Antibody Fv design against an AsnC/Lrp ligand binding domain

The target was the transcription regulator AsnC/Lrp ligand binding domain-containing protein.

Target sequence: MILGHRLRLDPAKLGRGLQALLSVQVRPHRRELVGPFVERIRALPESLTVFHLTGPDDYLVHVAVADMTDLQRLVLDEFTSRREVARVETRLIFQQWDCGPMLPPSPTAQTG

Starting Fv, numbered sequentially along each chain: VH: EVQLVESGGGLVKPGGSLRLSCAASGFTFSSYRMSWVRQTPEKRLEWVATILKDGDVTYFPDSVQGRFTISRDNAKNSLYLQMNSLRAEDTAVYYCARLKLFDDDRDDASWGQGTTVTVSS VL: DIVMTQTPLSLSVTPGQPASISCKSSQSLSLPGLPDLLNWYLQKPGQSPQLLIYLASNRASGVPDRFSGSGSGTDFTLKISRVEAEDVGVYYCLQVHGRSYTFGGGTKVEIK

The predicted pose of the binder on its target:
Amino acid sequence: MILGHRLRLDPAKLGRGLQALLSVQVRPHRRELVGPFVERIRALPESLTVFHLTGPDDYLVHVAVADMTDLQRLVLDEFTSRREVARVETRLIFQQWDCGPMLPPSPTAQTG
Amino acid sequence: EVQLVESGGGLVKPGGSLRLSCAASGFTFSSYRMSWVRQTPEKRLEWVATILKDGDVTYFPDSVQGRFTISRDNAKNSLYLQMNSLRAEDTAVYYCARLKLFDDDRDDASWGQGTTVTVSS
Amino acid sequence: DIVMTQTPLSLSVTPGQPASISCKSSQSLSLPGLPDLLNWYLQKPGQSPQLLIYLASNRASGVPDRFSGSGSGTDFTLKISRVEAEDVGVYYCLQVHGRSYTFGGGTKVEIK
């Protein structure tokens, strides 16, 4: 039951040893700009994963950068300076543990 | 030597337009965000506009939003401010500036000498 | 809108004595996990503003160590440990958050 393959790269060995989660709130009056915003964020070299959430914030963006200065520049230039963004909360990641591979509990249909 | 030289100021009637220019030299202009900052006759400093290094993001305070446009030509090392629908309260000395924000070599501070804009009947 | 309240409006200082200037923001503009984007400028008579302090506490190149900045959140302070004749002019703070660049009203420093 394998849905795909891709490389897992260590961000620190690529010169991106600082990781953060950016919780992003979009302005209510700027919802039409969300599509272009998400496309741009997904294309950033710093972006690892983007989640669309329920709750007070609309998106959670997992990023990797070289240092705190690069994080600050990224947040200002690509998030808080954009018209559609109301608020960004930055949470630094000090540690991340990978869990074991997901194994199917029982056979079900899948596509490859 | 880093230099920022503003030009295009002058006397204009309310409702008129002016285009300010800033010629940059002595640094890699295309690597820096640029701003316009004005100083009123009362000696208050007011931010007017910012443009990121590629020109893809521009932003303004509410007081000039919709009236002013900032642009740059990185091939000519030039920054511009188009001011439309001018009002008496836009009377000021206009500075072209790099505003240092970050703690690294790709960010630095410099200001021009300013150009005077007077909006008067 | 964000308001920066700078106090005092003027200072008359005996040479060699300390001076202190305050800037207070109407709301906290610090992003969690990121340094405050708060600058101090000096405008000497007949000159353009010059940067003294960036990131609230970092001294710009060539600025004497008698200048120091401190504070976070809504309250920021510039101190001059021993005022000299060349320090005469108007001091301004600048706070940057997202699409908002806000100067304080200025503090005129004179020698008495």
């Amino acid at each position: 039951m394998i849905l795909g393959h891709r490389l897992r790269l260590d961000p620190a060995k690529l010169g991106r040893g600082l990781q953060a989660l950016l919780s992003v709130q979009v302005r209510p009056h700027r919802r039409e700009l969300v599509g272009p915003f998400v496309e741009r964020i997904r294309a950033l070299p710093e972006s690892l994963t983007v989640f669309h959430l329920t709750g007070p914030d609309d998106y959670l963006v997992h990023v990797a950068v070289a240092d705190m200065t690069d994080l600050q520049r990224l947040v200002l230039d690509e998030f808080t300076s954009r018209r559609e963004v109301a608020r960004v909360e930055t949470r630094l990641i000090f540690q991340q543990w990978d869990c074991g591979p997901m194994l199917p509990p029982s056979p079900t249909a899948q596509t490859g | 030597e880093v230099q920022l030289v503003e030009s295009g100021g002058g006397l204009v009637k309310p409702g008129g337009s002016l285009r300010l220019s800033c010629a940059a030299s002595g640094f890699t202009f295309s690597s820096y965000r640029m701003s316009w900052v004005r100083q009123t006759p009362e000696k208050r400093l007011e931010w007017v506009a910012t443009i990121l290094k590629d020109g893809d993001v521009t932003y303004f305070p509410d007081s000039v939003q919709g009236r002013f446009t900032i642009s740059r030509d990185n091939a000519k090392n030039s920054l511009y401010l188009q001011m439309n629908s001018l009002r008496a309260e836009d009377t000021a000395v206009y500075y072209c500036a790099r505003l240092k924000l970050f703690d690294d070599d790709r960010d630095d501070a410099s200001w021009g000498q300013g150009t005077t804009v007077t909006v008067s009947s | 809108d964000i308001v920066m309240t700078q106090t005092p409006l003027s200072l008359s200082v005996t040479p060699g004595q300390p001076a202190s200037i305050s800037c207070k923001s109407s709301q906290s503009l610090s992003l969690p996990g990121l340094p405050d984007l708060l600058n101090w400028y000096l405008q000497k008579p007949g000159q353009s503003p010059q940067l003294l302090i960036y990131l609230a506490s970092n001294r710009a190149s060539g600025v004497p160590d008698r200048f120091s900045g401190s504070g976070s959140g809504t309250d920021f302070t510039l101190k001059i440990s021993r005022v000299e004749a060349e320090d005469v002019g108007v001091y301004y703070c600048l706070q940057v958050h997202g699409r908002s660049y806000t100067f304080g009203g200025g503090t005129k420093v004179e020698i008495k």

All structures and outcomes here were computed predictions, untested by experiment.

Step 1. Heavy R106D + light L55S + light R99L appeared to impair predicted binding severely. The variant could not be placed reliably on the target, so the starting design remained the current lead. Heavy Arg106 (CDR-H3) and light Leu55 (CDR-L2) had contributed little contact. Light Arg99 (CDR-L3), however, had hydrogen-bonded to the backbone of target Ser81, which a leucine side chain cannot do, making that replacement the likeliest cause.

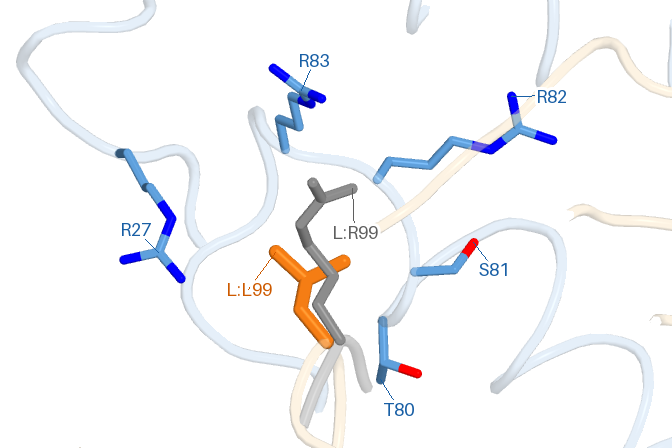
Light R99L near target Ser81 and Arg83, with the old side chain gray, the new one orange and target residues blue. These views use one predicted model apiece and draw its polar contacts as dashes; a bond that most other predictions lack is treated as absent in the text.

Step 2. For the heavy R106M + heavy D107Y + light R99E variant, predicted affinity declined sharply. No dependable pose emerged, and it was dropped. Neither CDR-H3 residue had touched the target consistently. Glutamate at light 99 would offer a negative charge to backbone carbonyls that prefer a donor, a plausible mismatch.

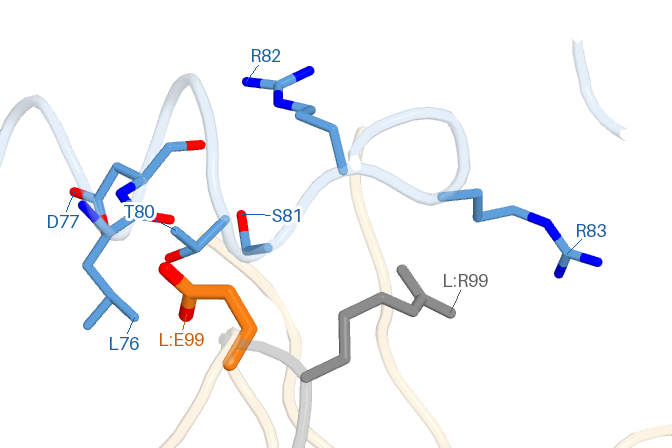
Light R99E, laid onto the earlier design's pose, near target Thr80, Ser81 and Arg83.

Step 3. Consequence of heavy D103S + light P32L + light R99N: greatly weakened predicted binding. The pose was again uncertain, and the lead stood. Heavy Asp103 had only grazed target Thr69, while light Pro32 (CDR-L1) had rested against target Glu89. Asparagine at light 99 can donate hydrogen bonds but may have lacked arginine's reach and charge.

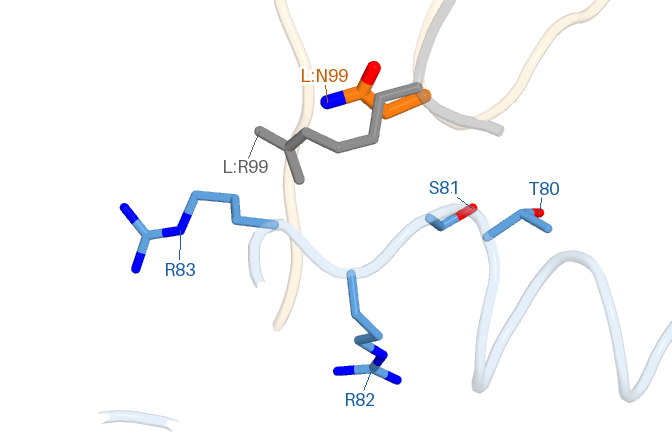
Light R99N near target Thr80, Ser81, Arg82 and Arg83.

Step 4. Entry heavy F102L + heavy D103L + light L31G was unfavorable for predicted binding and was discarded. In CDR-H3, heavy Leu102 kept phenylalanine's contacts with target Gln72 and Arg73 but missed Leu76. Light Gly31 gave up leucine's packing against target Thr80, and heavy Asp104 lost its salt bridge to target Arg73. These losses apparently outweighed new hydrogen bonds from the heavy Leu103 backbone to target Gln72 and from heavy Arg33 to target Ser81.

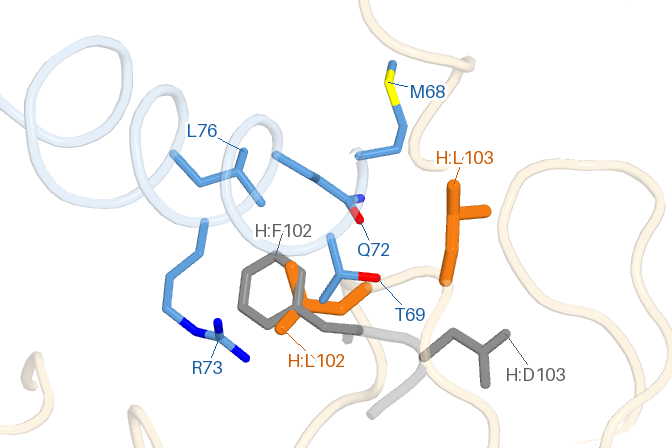
Heavy F102L + heavy D103L near target Gln72, Arg73 and Leu76.

Step 5. The predicted effect of heavy T58M + heavy Y59D + light R99K on binding was an improvement, and this became the current lead. In CDR-H2, heavy Met58 gained packing against target Ser81, and heavy Asp59 traded tyrosine's faint contact for salt bridges to target Arg27 and Arg30. Light Lys99 hydrogen-bonded to the backbone of target Thr80, Arg82 and Val85, despite the like charge of nearby target Arg27. An ammonium group suits such clustered carbonyls, although the gain could not be assigned to one replacement.

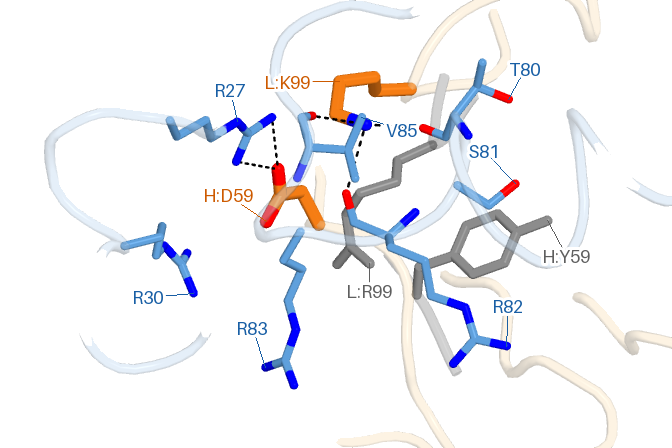
Light R99K + heavy Y59D near target Arg27, Arg30, Thr80, Arg82 and Val85.

Step 6. Incorporating heavy D56E + light G33F + light K99R left predicted affinity about the same, and the lead was kept. Light Arg99 lost lysine's backbone hydrogen bonds, and heavy Glu56 retained aspartate's salt bridge to target Arg83 but not to Arg82. Light Phe33 reached target Leu92, whereas glycine had only brushed target Met68, perhaps offsetting those losses.

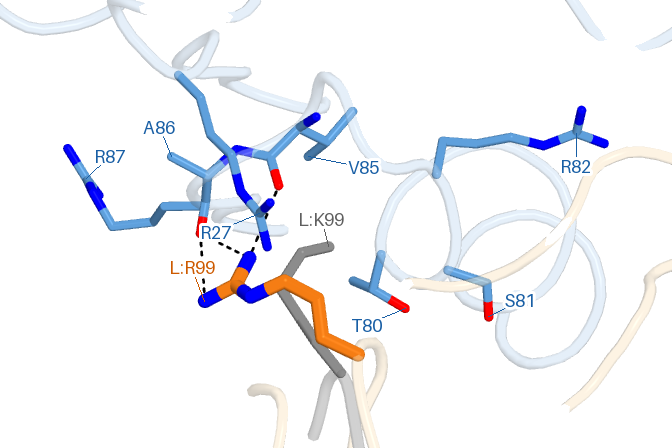
Light K99R near target Arg27, Thr80, Arg82 and Val85.

Step 7. Heavy L52H + heavy F102R + light L37N appeared to impair modelled binding heavily. The variant had no trustworthy pose and was set aside. Heavy Leu52 had lain against target Ser81 and Arg82, while heavy Phe102 and light Leu37 had both contacted target Leu76. Making these side chains polar probably cost hydrophobic packing, and heavy Arg102 may have repelled target Arg73.

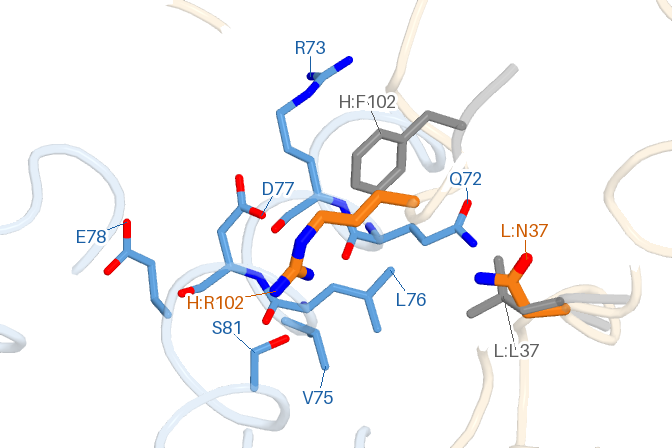
Heavy F102R + light L37N, laid onto the earlier design's pose, near target Gln72, Arg73 and Leu76.

Step 8. For the heavy L101Y + heavy F102V + light P35L variant, predicted affinity held roughly steady, leaving the lead unchanged. Heavy Val102 kept only the contact with target Arg73. Heavy Tyr101, replacing a marginally engaged leucine, packed against target Leu76 and hydrogen-bonded to target Asp77 and Gln72, so it seemed to take over for the lost ring. Light Leu35, like proline, merely skimmed target Gln72.

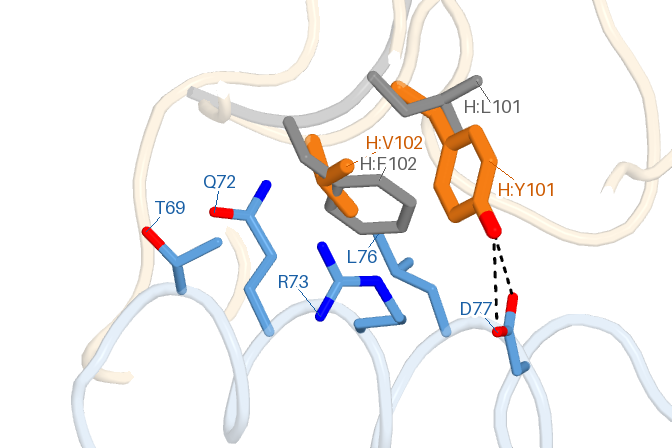
Heavy F102V + heavy L101Y near target Gln72, Arg73, Leu76 and Asp77.

Step 9. Consequence of heavy K53G + heavy D59Y + light K99M: much weaker predicted binding. No reliable complex was obtained, and the lead stayed. The replacements removed the charges linking heavy Lys53 to target Asp77 and heavy Asp59 to target Arg27 and Arg30. Methionine at light 99 approximates lysine's length but cannot donate side-chain hydrogen bonds, suggesting that reach alone was insufficient.

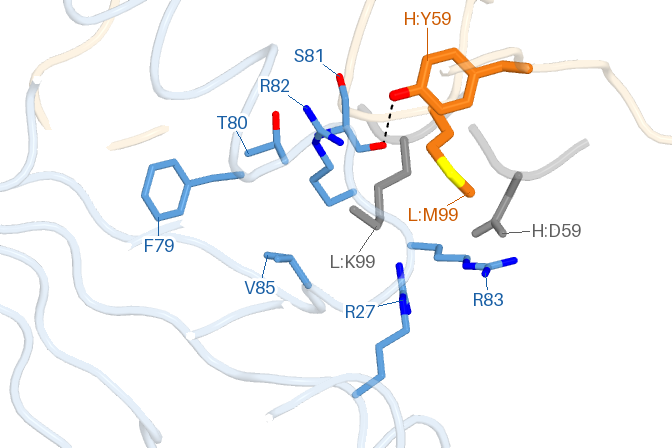
Light K99M + heavy D59Y near target Arg27, Thr80, Arg82 and Val85.

Step 10. Entry light G33Y + light L34Y + light H97D was favorable for predicted binding and became the current lead. In CDR-L1, light Tyr33 packed against target strand residues Thr90 and Leu92. Light Tyr34 extended leucine's contact with target Gln72 to Met68, Leu71 and Thr90, hydrogen-bonding to the last. Light Asp97, like histidine, made little contact. The rings covering this largely nonpolar patch probably drove the gain, which came even as heavy Lys53 lost its salt bridge.

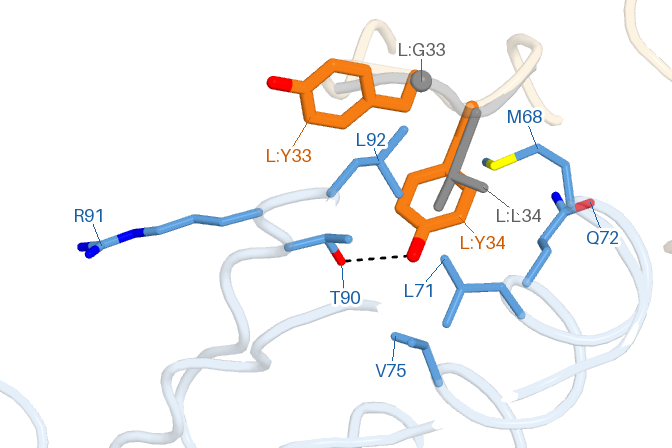
Light L34Y + light G33Y near target Met68, Leu71, Gln72, Thr90 and Leu92.

Step 11. The predicted effect of heavy D56L + heavy V57T + heavy D104T on binding was a large reduction. The variant lacked a credible pose and was not kept. Heavy Asp56 had paired with target Arg82 and Arg83, and heavy Asp104 with target Arg73, so neutralizing both was the probable cause. Heavy Val57 had bonded to target Arg83 through backbone, which threonine could in principle preserve.

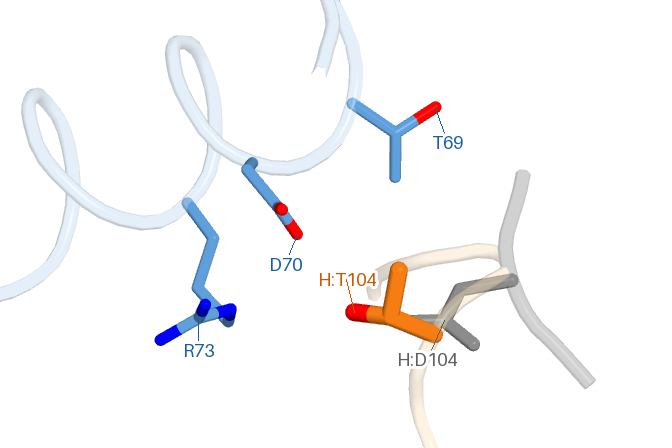
Heavy D104T near target Thr69, Asp70 and Arg73.

Step 12. Incorporating heavy V57Y + heavy D104P + light Y33H reduced predicted affinity steeply. The pose was unresolved, and the lead remained. Proline removed the heavy 104 charge facing target Arg73 and may have distorted CDR-H3. Histidine offered target Leu92 a smaller, more polar ring, and tyrosine may have crowded the heavy 57 backbone bond to target Arg83.

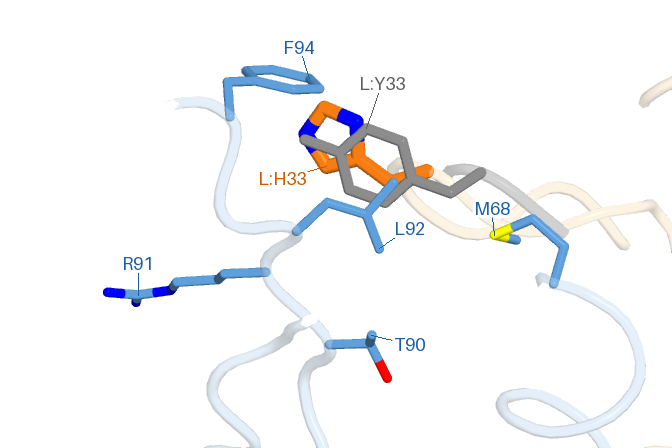
Light Y33H near target Met68, Thr90 and Leu92.

Step 13. Heavy K53W + heavy V57P + light L37I appeared to improve predicted binding, giving a new current lead. Heavy Trp53 hydrogen-bonded to target Glu78, which lysine had only grazed. Heavy Pro57 kept the backbone bond to target Arg83, added packing against it and possibly stiffened CDR-H2. Light Ile37 touched target Leu76 less than leucine had, so the heavy replacements were the likelier contributors.

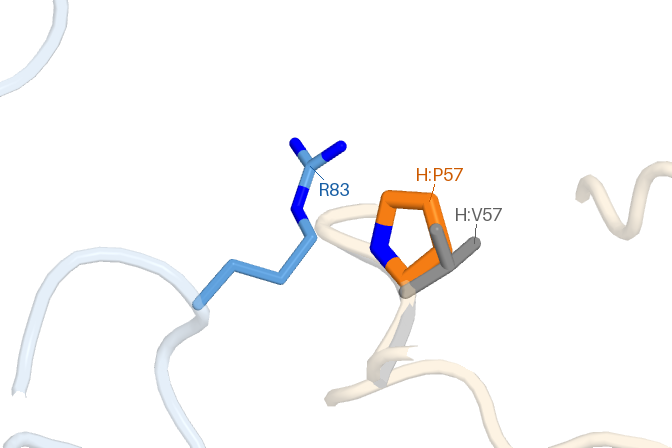
Heavy V57P beside target Arg83.

Step 14. For the heavy P57G + light Y33F + light P35E variant, predicted affinity declined sharply, and the lead was retained. Heavy Gly57 lost hold of target Arg83, while hydrogen bonds from heavy Arg33 and Trp53 also disappeared. Light Phe33 kept target Leu92 but exchanged Thr90 for Met68, and light Glu35 swapped packing on target Gln72 for a backbone hydrogen bond. Removing both prolines may have loosened the loops.

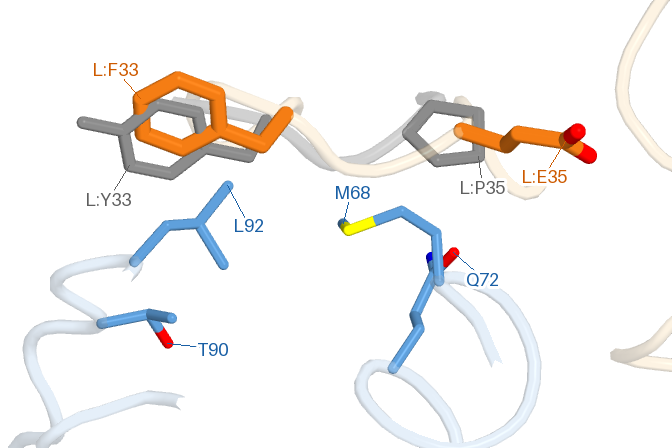
Light Y33F + light P35E near target Met68, Gln72, Thr90 and Leu92.

The best design came from step 13 and combined the replacements of steps 5, 10 and 13. It had a confidently modelled interface and was predicted to bind far better than the start.

Final sequence: VH: EVQLVESGGGLVKPGGSLRLSCAASGFTFSSYRMSWVRQTPEKRLEWVATILWDGDPMDFPDSVQGRFTISRDNAKNSLYLQMNSLRAEDTAVYYCARLKLFDDDRDDASWGQGTTVTVSS VL: DIVMTQTPLSLSVTPGQPASISCKSSQSLSLPYYPDILNWYLQKPGQSPQLLIYLASNRASGVPDRFSGSGSGTDFTLKISRVEAEDVGVYYCLQVDGKSYTFGGGTKVEIK

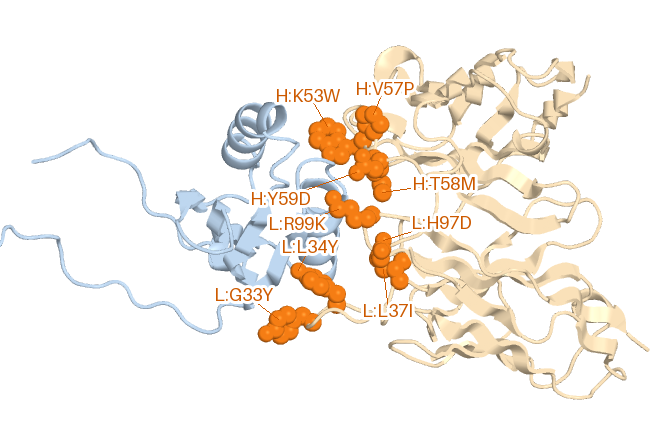
The whole final complex, with the target pale blue, the binder pale orange and side chains differing from the start as orange spheres.

Because replacements came in groups, individual preferences remained inferences. The predictions favored acids facing the target's arginines: heavy Asp54 and Asp56 at the Arg82–Arg83 loop, heavy Asp59 at Arg27 and Arg30, and heavy Asp104 at Arg73. They favored a long positive donor at light 99, with lysine engaging the target backbone between Thr80 and Val85. Heavy Arg33 paired with target Asp77 throughout the leads, though it was never varied.

For packing, the predictions favored tyrosines at light 33 and 34 over target Met68, Leu71, Thr90 and Leu92, and an aromatic ring at heavy 102 or 101 against target Leu76. Heavy Leu52, Trp53, Pro57 and Met58 suited the target stretch from Glu78 to Arg83. They argued against neutral or acidic residues at light 99, removing the acids that met target arginines, making the residues around target Leu76 polar, and trading away the prolines at heavy 57 and light 35 together.